Biochemist: The target is a bacterial ester cyclase: MPAFRTADPDLQANKQTVTRMLERLSAGDVSGFVDSLAPDYVRHCQAMPPDLQEIRGRDAMEAYLRGNMETFPDYREEVEWLVAEGDYVAWRSRGTGTMTGSLGPFPPTREKLDVVIIGMHRFEGGRVAETWTSWDNMAALTQLGLLPEA

The starting minibinder is: SLEGMTKEEQIKFLIRKRMKEHGLTNEKHADAIIDLVLFVFKKAGTKNKNVTESELKVIYRIVDFIANLAKEKGDPEAVFEGVDEVAKFLAPL

This is the structural model for those sequences.
Amino acid sequence: MPAFRTADPDLQANKQTVTRMLERLSAGDVSGFVDSLAPDYVRHCQAMPPDLQEIRGRDAMEAYLRGNMETFPDYREEVEWLVAEGDYVAWRSRGTGTMTGSLGPFPPTREKLDVVIIGMHRFEGGRVAETWTSWDNMAALTQLGLLPEA
Amino acid sequence: SLEGMTKEEQIKFLIRKRMKEHGLTNEKHADAIIDLVLFVFKKAGTKNKNVTESELKVIYRIVDFIANLAKEKGDPEAVFEGVDEVAKFLAPL
Repeated sequence: MPAFRTADPDLQANKQTVTRMLERLSAGDVSGFVDSLAPDYVRHCQAMPPDLQEIRGRDAMEAYLRGNMETFPDYREEVEWLVAEGDYVAWRSRGTGTMTGSLGPFPPTREKLDVVIIGMHRFEGGRVAETWTSWDNMAALTQLGLLPEA
Repeated sequence: SLEGMTKEEQIKFLIRKRMKEHGLTNEKHADAIIDLVLFVFKKAGTKNKNVTESELKVIYRIVDFIANLAKEKGDPEAVFEGVDEVAKFLAPL
């Protein structure tokens, strides 16, 4: 077994923070979500367009989340599964919403999104310092009517 | 009529028809939009012999965005900017 750091993280507190973050987001409380992020936060997501595949800082993440709420005002994300080890929490959630706002170049389609999201958060001092996340973007864009069904 | 056309010919016809409804008739603009849509359909892996309803919706959404961008900018050459914006948005696929 590899050695852990000299201080053990509070795995239950970190898991509870991830759950609370998604509850805040589903309630439309973007500021509450961002309060759980470290000041030097970074998010990695290859499912996003190139200029959004890396988001640095709490302010940029807040702007991204508020844009998402404009696209999907009814957005909900529910945790389905969590695993914590060391400073990391891996999660699986289900994200749902209706595209009643614009998404990138596309005006509203009023189609519904329902996708599984998987990711991992790295914690520092009880806050999320770094996130890696993705989903099936082919499925998402097809559901939203932005790609044709195969 | 679409009868007797290949799927690619149907796509090109529908794109040009929708562009004309927006007042866009420049063939270089049409070619750029056609190339974009063919790329999108190849990535989606569509297998039907004819353009489906879902494919038609995507065609119209792409053409309408690009045409409206050109109108908003007062410059038909902004079609190329619109093509680039859609391509960048879809680049992760």

Structural biologist: All structures and outcomes here are computed predictions, plausible but unverified by measurement.

Biochemist: What do L38K, K88N and L90Y do to the binder?

Structural biologist: Predicted affinity rises, making this the current lead. Binder Leu90, in helix 4, only grazes target Leu141. Tyr90 packs against target Phe106, Leu141, Leu146 and Leu147 and hydrogen-bonds to Leu146's backbone. A ring with a polar tip plausibly suits that patch, though the changes aren't separated. Binder Asn88 settles against target Pro50, while position 38 has no lasting contact.

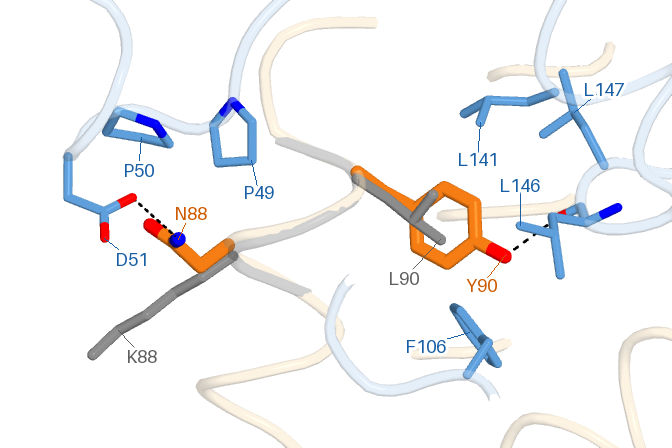
L90Y and K88N, with old side chains gray, new ones orange, and target residues, including Pro50, Phe106 and Leu146, blue. Only one of the repeated predictions is pictured each time, with dashes for its possible hydrogen bonds; some don't hold up in repeat predictions, and the text doesn't count them.

Biochemist: What about adding F65L and P92K?

Structural biologist: Predicted affinity is essentially unchanged, so neither is kept. Binder Leu65 retains target Pro105 and adds Phe106 and Pro107, while binder Lys92 trades target Ala47 and Met48 for Pro50. Binder Arg61 also gains a salt bridge to target Glu111. Gains and losses may cancel.

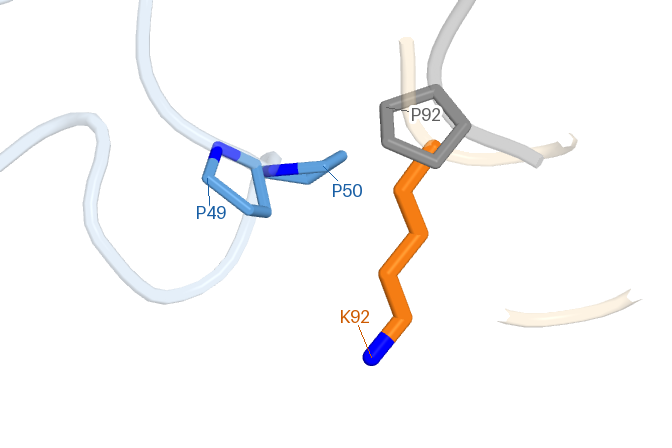
P92K by target Pro49 and Pro50, with the old binder laid onto the new pose.

Biochemist: And F41V, R61S and Y90M?

Structural biologist: Predicted affinity falls sharply. Binder position 41 lets go of target Pro148, and the short serine loses arginine's hydrogen bond to the backbone of target Gly145. Binder Met90 keeps target Phe106 and Leu147 but loses Leu141 and Leu146, hydrogen bond included. Each smaller side chain could share the blame.

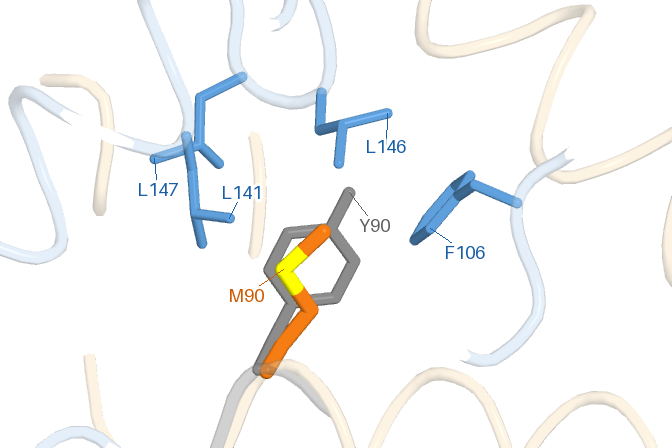
Y90M among target Phe106, Leu141, Leu146 and Leu147.

Biochemist: How does N88D with A91W fare?

Structural biologist: The predicted effect is negative. Binder Asn88 and Ala91 both rest on target Pro50, and neither replacement holds a steady contact. Tryptophan offers much more surface, but apparently cannot use it here.

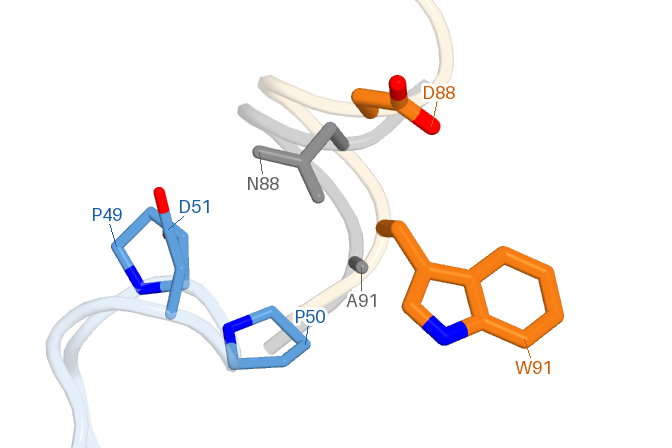
N88D and A91W near target Pro49, Pro50 and Asp51.

Biochemist: What happens with A91L and L93M?

Structural biologist: Predicted affinity decreases. Binder Leu91 only brushes target Pro50, where alanine sits snugly. At the binder's end, Met93 keeps target Leu141 and Leu147 but loses Asn137 and Met138, suggesting that leucine's branched shape fits better.

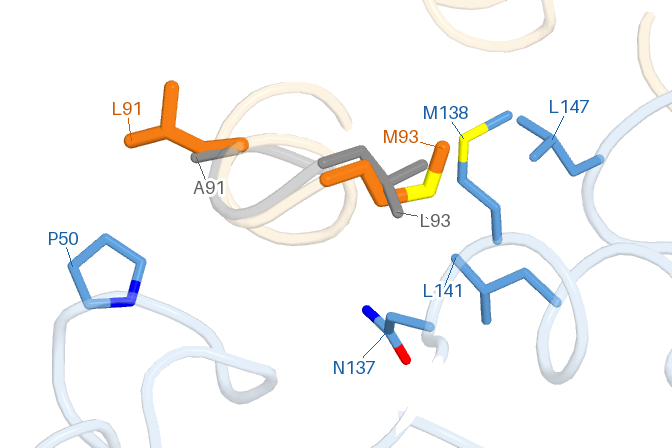
L93M and A91L with target Pro50, Asn137, Met138, Leu141 and Leu147.

Biochemist: Suppose the step is V58F with F89Y.

Structural biologist: That is computed to be strongly unfavorable. Binder Phe58, in helix 3, loses valine's contact with target Leu147. Binder Tyr89 stays on the target loop from Leu103 to Phe106 but exchanges Leu141 and Leu146 for Pro49. The added bulk or the hydroxyl may disturb packing against those leucines.

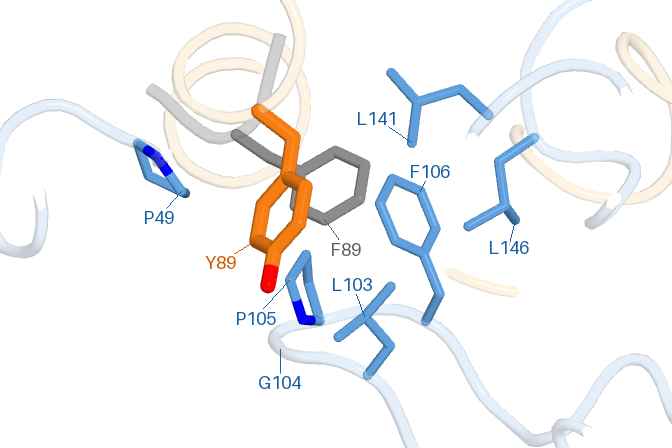
F89Y beside target Pro49, Leu103 through Phe106, Leu141 and Leu146.

Biochemist: What of K43N, V58D and L93F?

Structural biologist: Predicted affinity falls steeply. No reliable bound arrangement emerges, so the new contacts are unknown. In the current lead, binder Val58 lies against target Leu146, Leu147 and Pro148, where burying a charged aspartate would probably be costly. The other changes may contribute too.

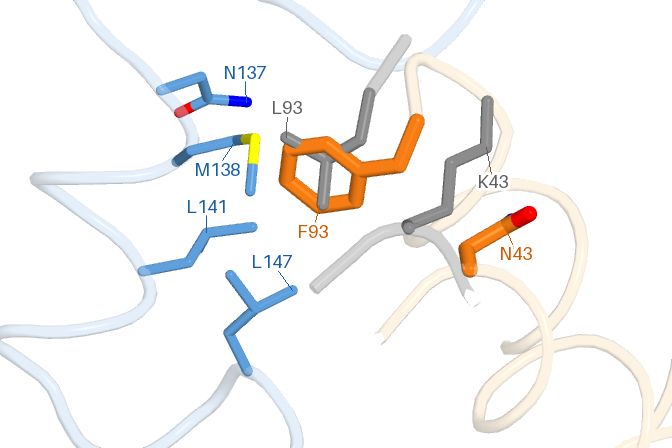
L93F and K43N with target Asn137, Met138, Leu141 and Leu147.

Biochemist: How about F39N and R61L?

Structural biologist: Predicted affinity increases, and both join the current lead. Binder Arg61 touches target Phe106 and Thr109 and hydrogen-bonds to Gly145; Leu61 instead lies against Phe106 and Pro107. Nonpolar packing may repay the lost bond. Binder position 39 makes no stable contact either way, so contacts cannot explain any part it plays.

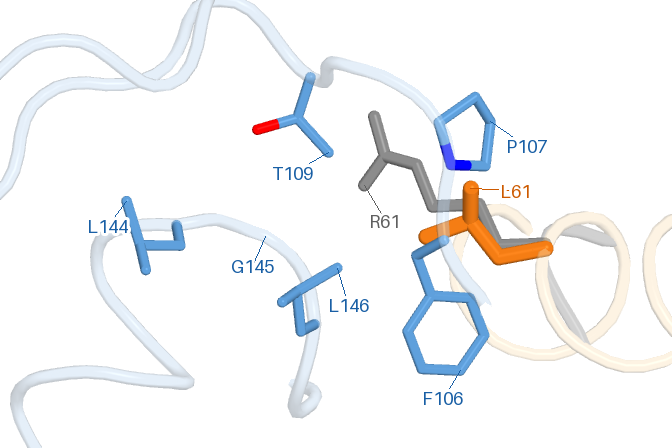
R61L near target Phe106, Pro107, Thr109 and Gly145.

Biochemist: Where do K43V, V58M and L93H take it?

Structural biologist: The predicted effect is strongly negative, and the binder cannot be placed with confidence. Its Leu93 normally meets target Asn137, Met138, Leu141 and Leu147. Histidine may be too polar for that mostly greasy patch, and methionine may fit valine's place poorly.

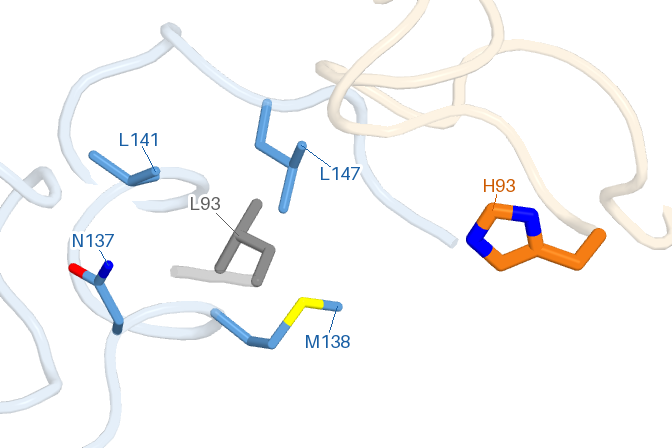
L93H laid onto the earlier pose, near target Met138, Leu141 and Leu147.

Biochemist: And A44V with F89M?

Structural biologist: They are expected to hurt. Binder Val44 adds target Ala150, but binder Met89 loses target Gly104, Leu141 and Leu146. A flexible chain seems less able than a phenyl ring to span the target's loop and the leucines beside it.

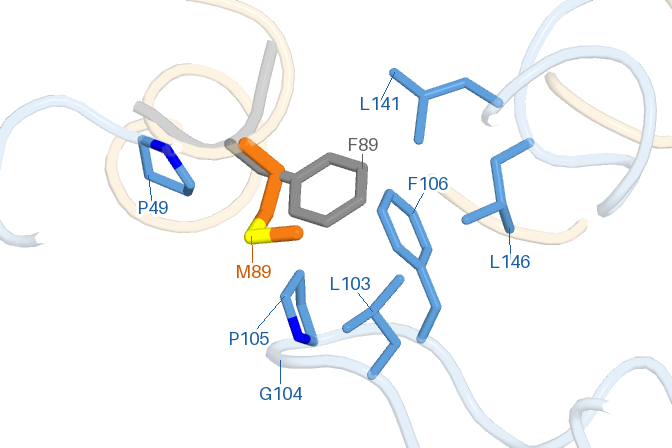
F89M with target Leu103 through Phe106, Leu141 and Leu146.

Biochemist: What comes of S54D and N88G?

Structural biologist: Predicted affinity decreases greatly, leaving no trustworthy complex. In the current lead, binder Ser54 hydrogen-bonds to the backbone of target Glu149. Aspartate lacks that hydroxyl and brings negative charge near a glutamate. Glycine removes a side chain resting on target Pro50 and may loosen binder helix 4.

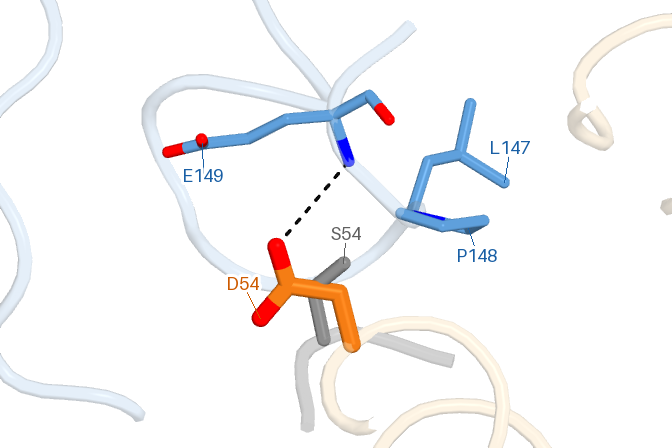
S54D beside target Leu147, Pro148 and Glu149.

Biochemist: What do K43I and Y90H give?

Structural biologist: The pair is computed to be highly unfavorable, with the binding geometry uncertain. Binder Lys43 only skims target Met138, whereas binder Tyr90 is well embedded. The smaller, more polar histidine is therefore the likelier cause, perhaps covering the target's leucines poorly.

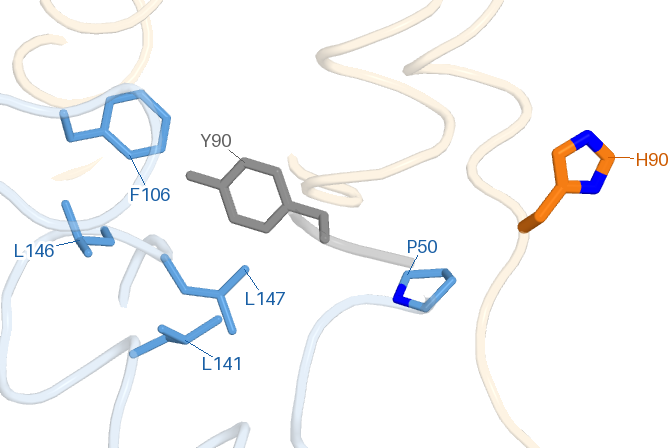
Y90H laid onto the earlier pose, by target Phe106, Leu141, Leu146 and Leu147.

Biochemist: How does a step with S1G and P92W turn out?

Structural biologist: Predicted affinity falls. Binder Trp92 keeps proline's contacts with target Ala47, Met48 and Pro49 and adds Pro50 and Asn137. However, binder Asn88 and Ala91 both lose target Pro50, so the large ring may displace its neighbors. Binder position 1 has no persistent contact before or after.

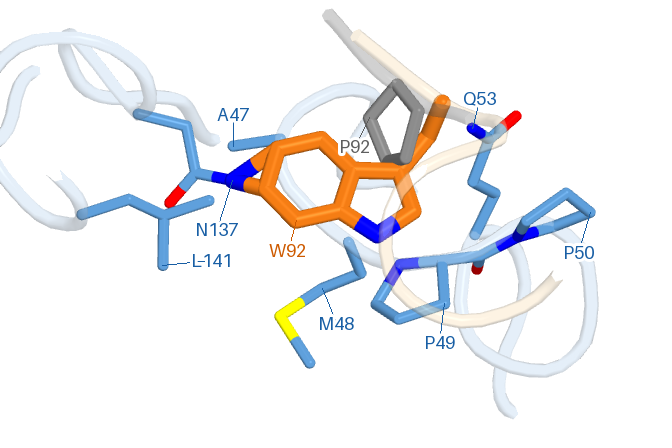
P92W with target Ala47 through Pro50 and Asn137.

Biochemist: What about T46Y and V58F?

Structural biologist: Their predicted effect is negative. Binder Tyr46 gains a hydrogen bond to the backbone of target Pro148, and binder Phe58 retains valine's partners. Yet binder Ala44 moves from target Leu147 and Pro148 to Met138. Crowding is possible, but the contacts give no clear explanation.

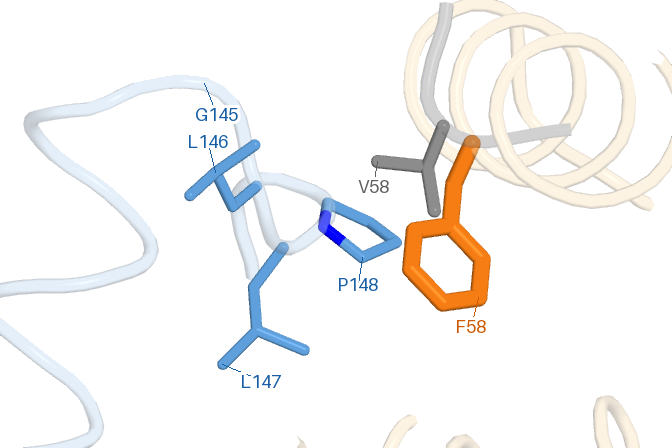
V58F by target Gly145 through Pro148.

Biochemist: And L61Y, N88K and A91D together?

Structural biologist: They are computed to be unfavorable. Binder Tyr61 adds target Thr109 and Leu146, but binder Lys88 only glances off target Pro50, and binder Phe89 loses target Gly104. Binder Asp91 still meets target Pro50, though charge may suit that nonpolar ring poorly.

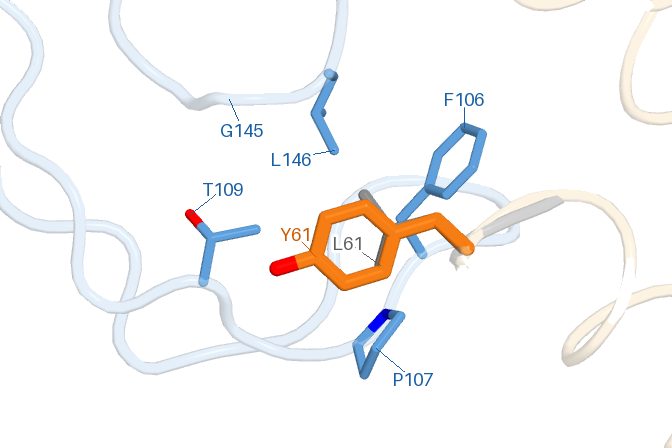
L61Y near target Phe106, Pro107, Thr109 and Leu146.

Biochemist: What follows from V58D and F89V?

Structural biologist: Predicted affinity falls a long way. Both binder positions lose target Leu146, and the new valine reaches only target Pro105 and Phe106. Adding a charge and removing a ring probably weaken the same hydrophobic cluster.

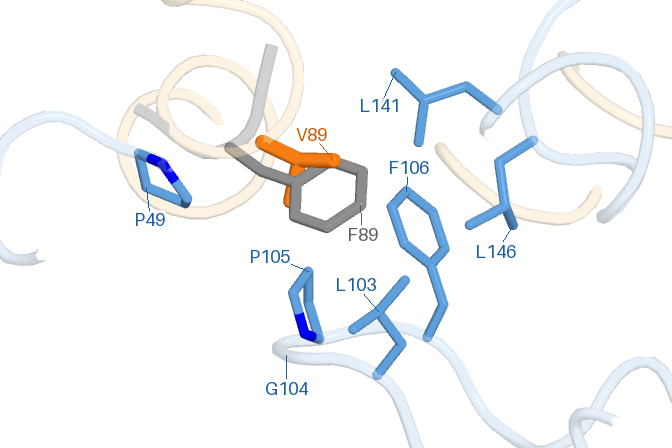
F89V with target Leu103 through Phe106, Leu141 and Leu146.

Biochemist: How do V58Y, F89M and Y90Q compare with the current lead?

Structural biologist: They are expected to hurt badly, and no dependable placement results. Binder Val58, Phe89 and Tyr90 all converge on target Leu146, so replacing them together probably dismantles the center of the interface.

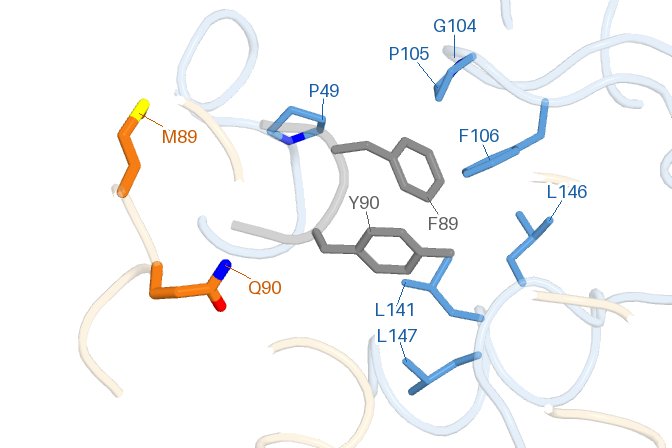
F89M and Y90Q laid onto the earlier pose, near target Phe106, Leu141 and Leu146.

Biochemist: What is the effect of E55K, V58H and L61R?

Structural biologist: Predicted affinity decreases sharply. Binder Lys55 keeps target Pro148. Binder His58 hydrogen-bonds to the backbone of target Leu146 but loses Leu147, while binder Arg61 regains its bond to target Gly145 but loses Pro107. The extra hydrogen bonds apparently don't compensate for poorer nonpolar packing.

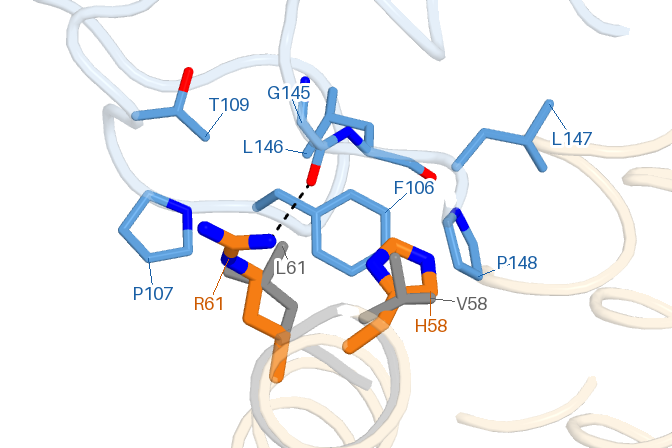
V58H and L61R with target Phe106, Pro107 and Gly145 through Pro148.

Biochemist: Which design comes out best overall?

Structural biologist: The one carrying L38K, F39N, R61L, K88N and L90Y, with a confidently modelled interface and predicted affinity far above the start's. Its sequence is: SLEGMTKEEQIKFLIRKRMKEHGLTNEKHADAIIDLVKNVFKKAGTKNKNVTESELKVIYLIVDFIANLAKEKGDPEAVFEGVDEVANFYAPL

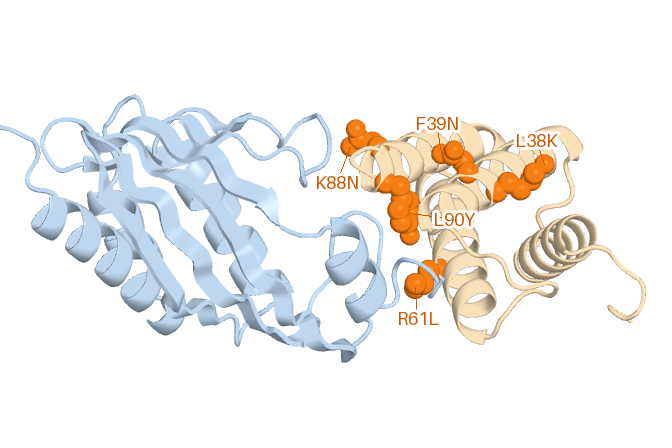
The final complex, target pale blue and binder pale orange, with side chains that differ from the start as orange spheres.

Biochemist: So what does this target want from a binder?

Structural biologist: The predictions favor well-fitted nonpolar packing around target Phe106, Leu141, Leu146, Leu147 and Pro148. Because the changes come in groups, individual preferences are inferences. On the binder, the core appears to need compact valine at 58, phenylalanine at 89, tyrosine at 90 for both packing and a backbone hydrogen bond, and leucines at 61 and 93.

Around the edge, the predictions favor binder Phe41 on target Pro148, binder Ser54 bonding to target Glu149, and the binder's modest Asn88 and Ala91 against target Pro50. Binder positions 65 and 92 tolerate some variation. The things to avoid appear to be charge or bulk at binder position 58, smaller side chains at 89 and 90, and tryptophan at 91 or 92. Extra contacts or hydrogen bonds are not expected to help merely by being there, especially when existing packing is lost.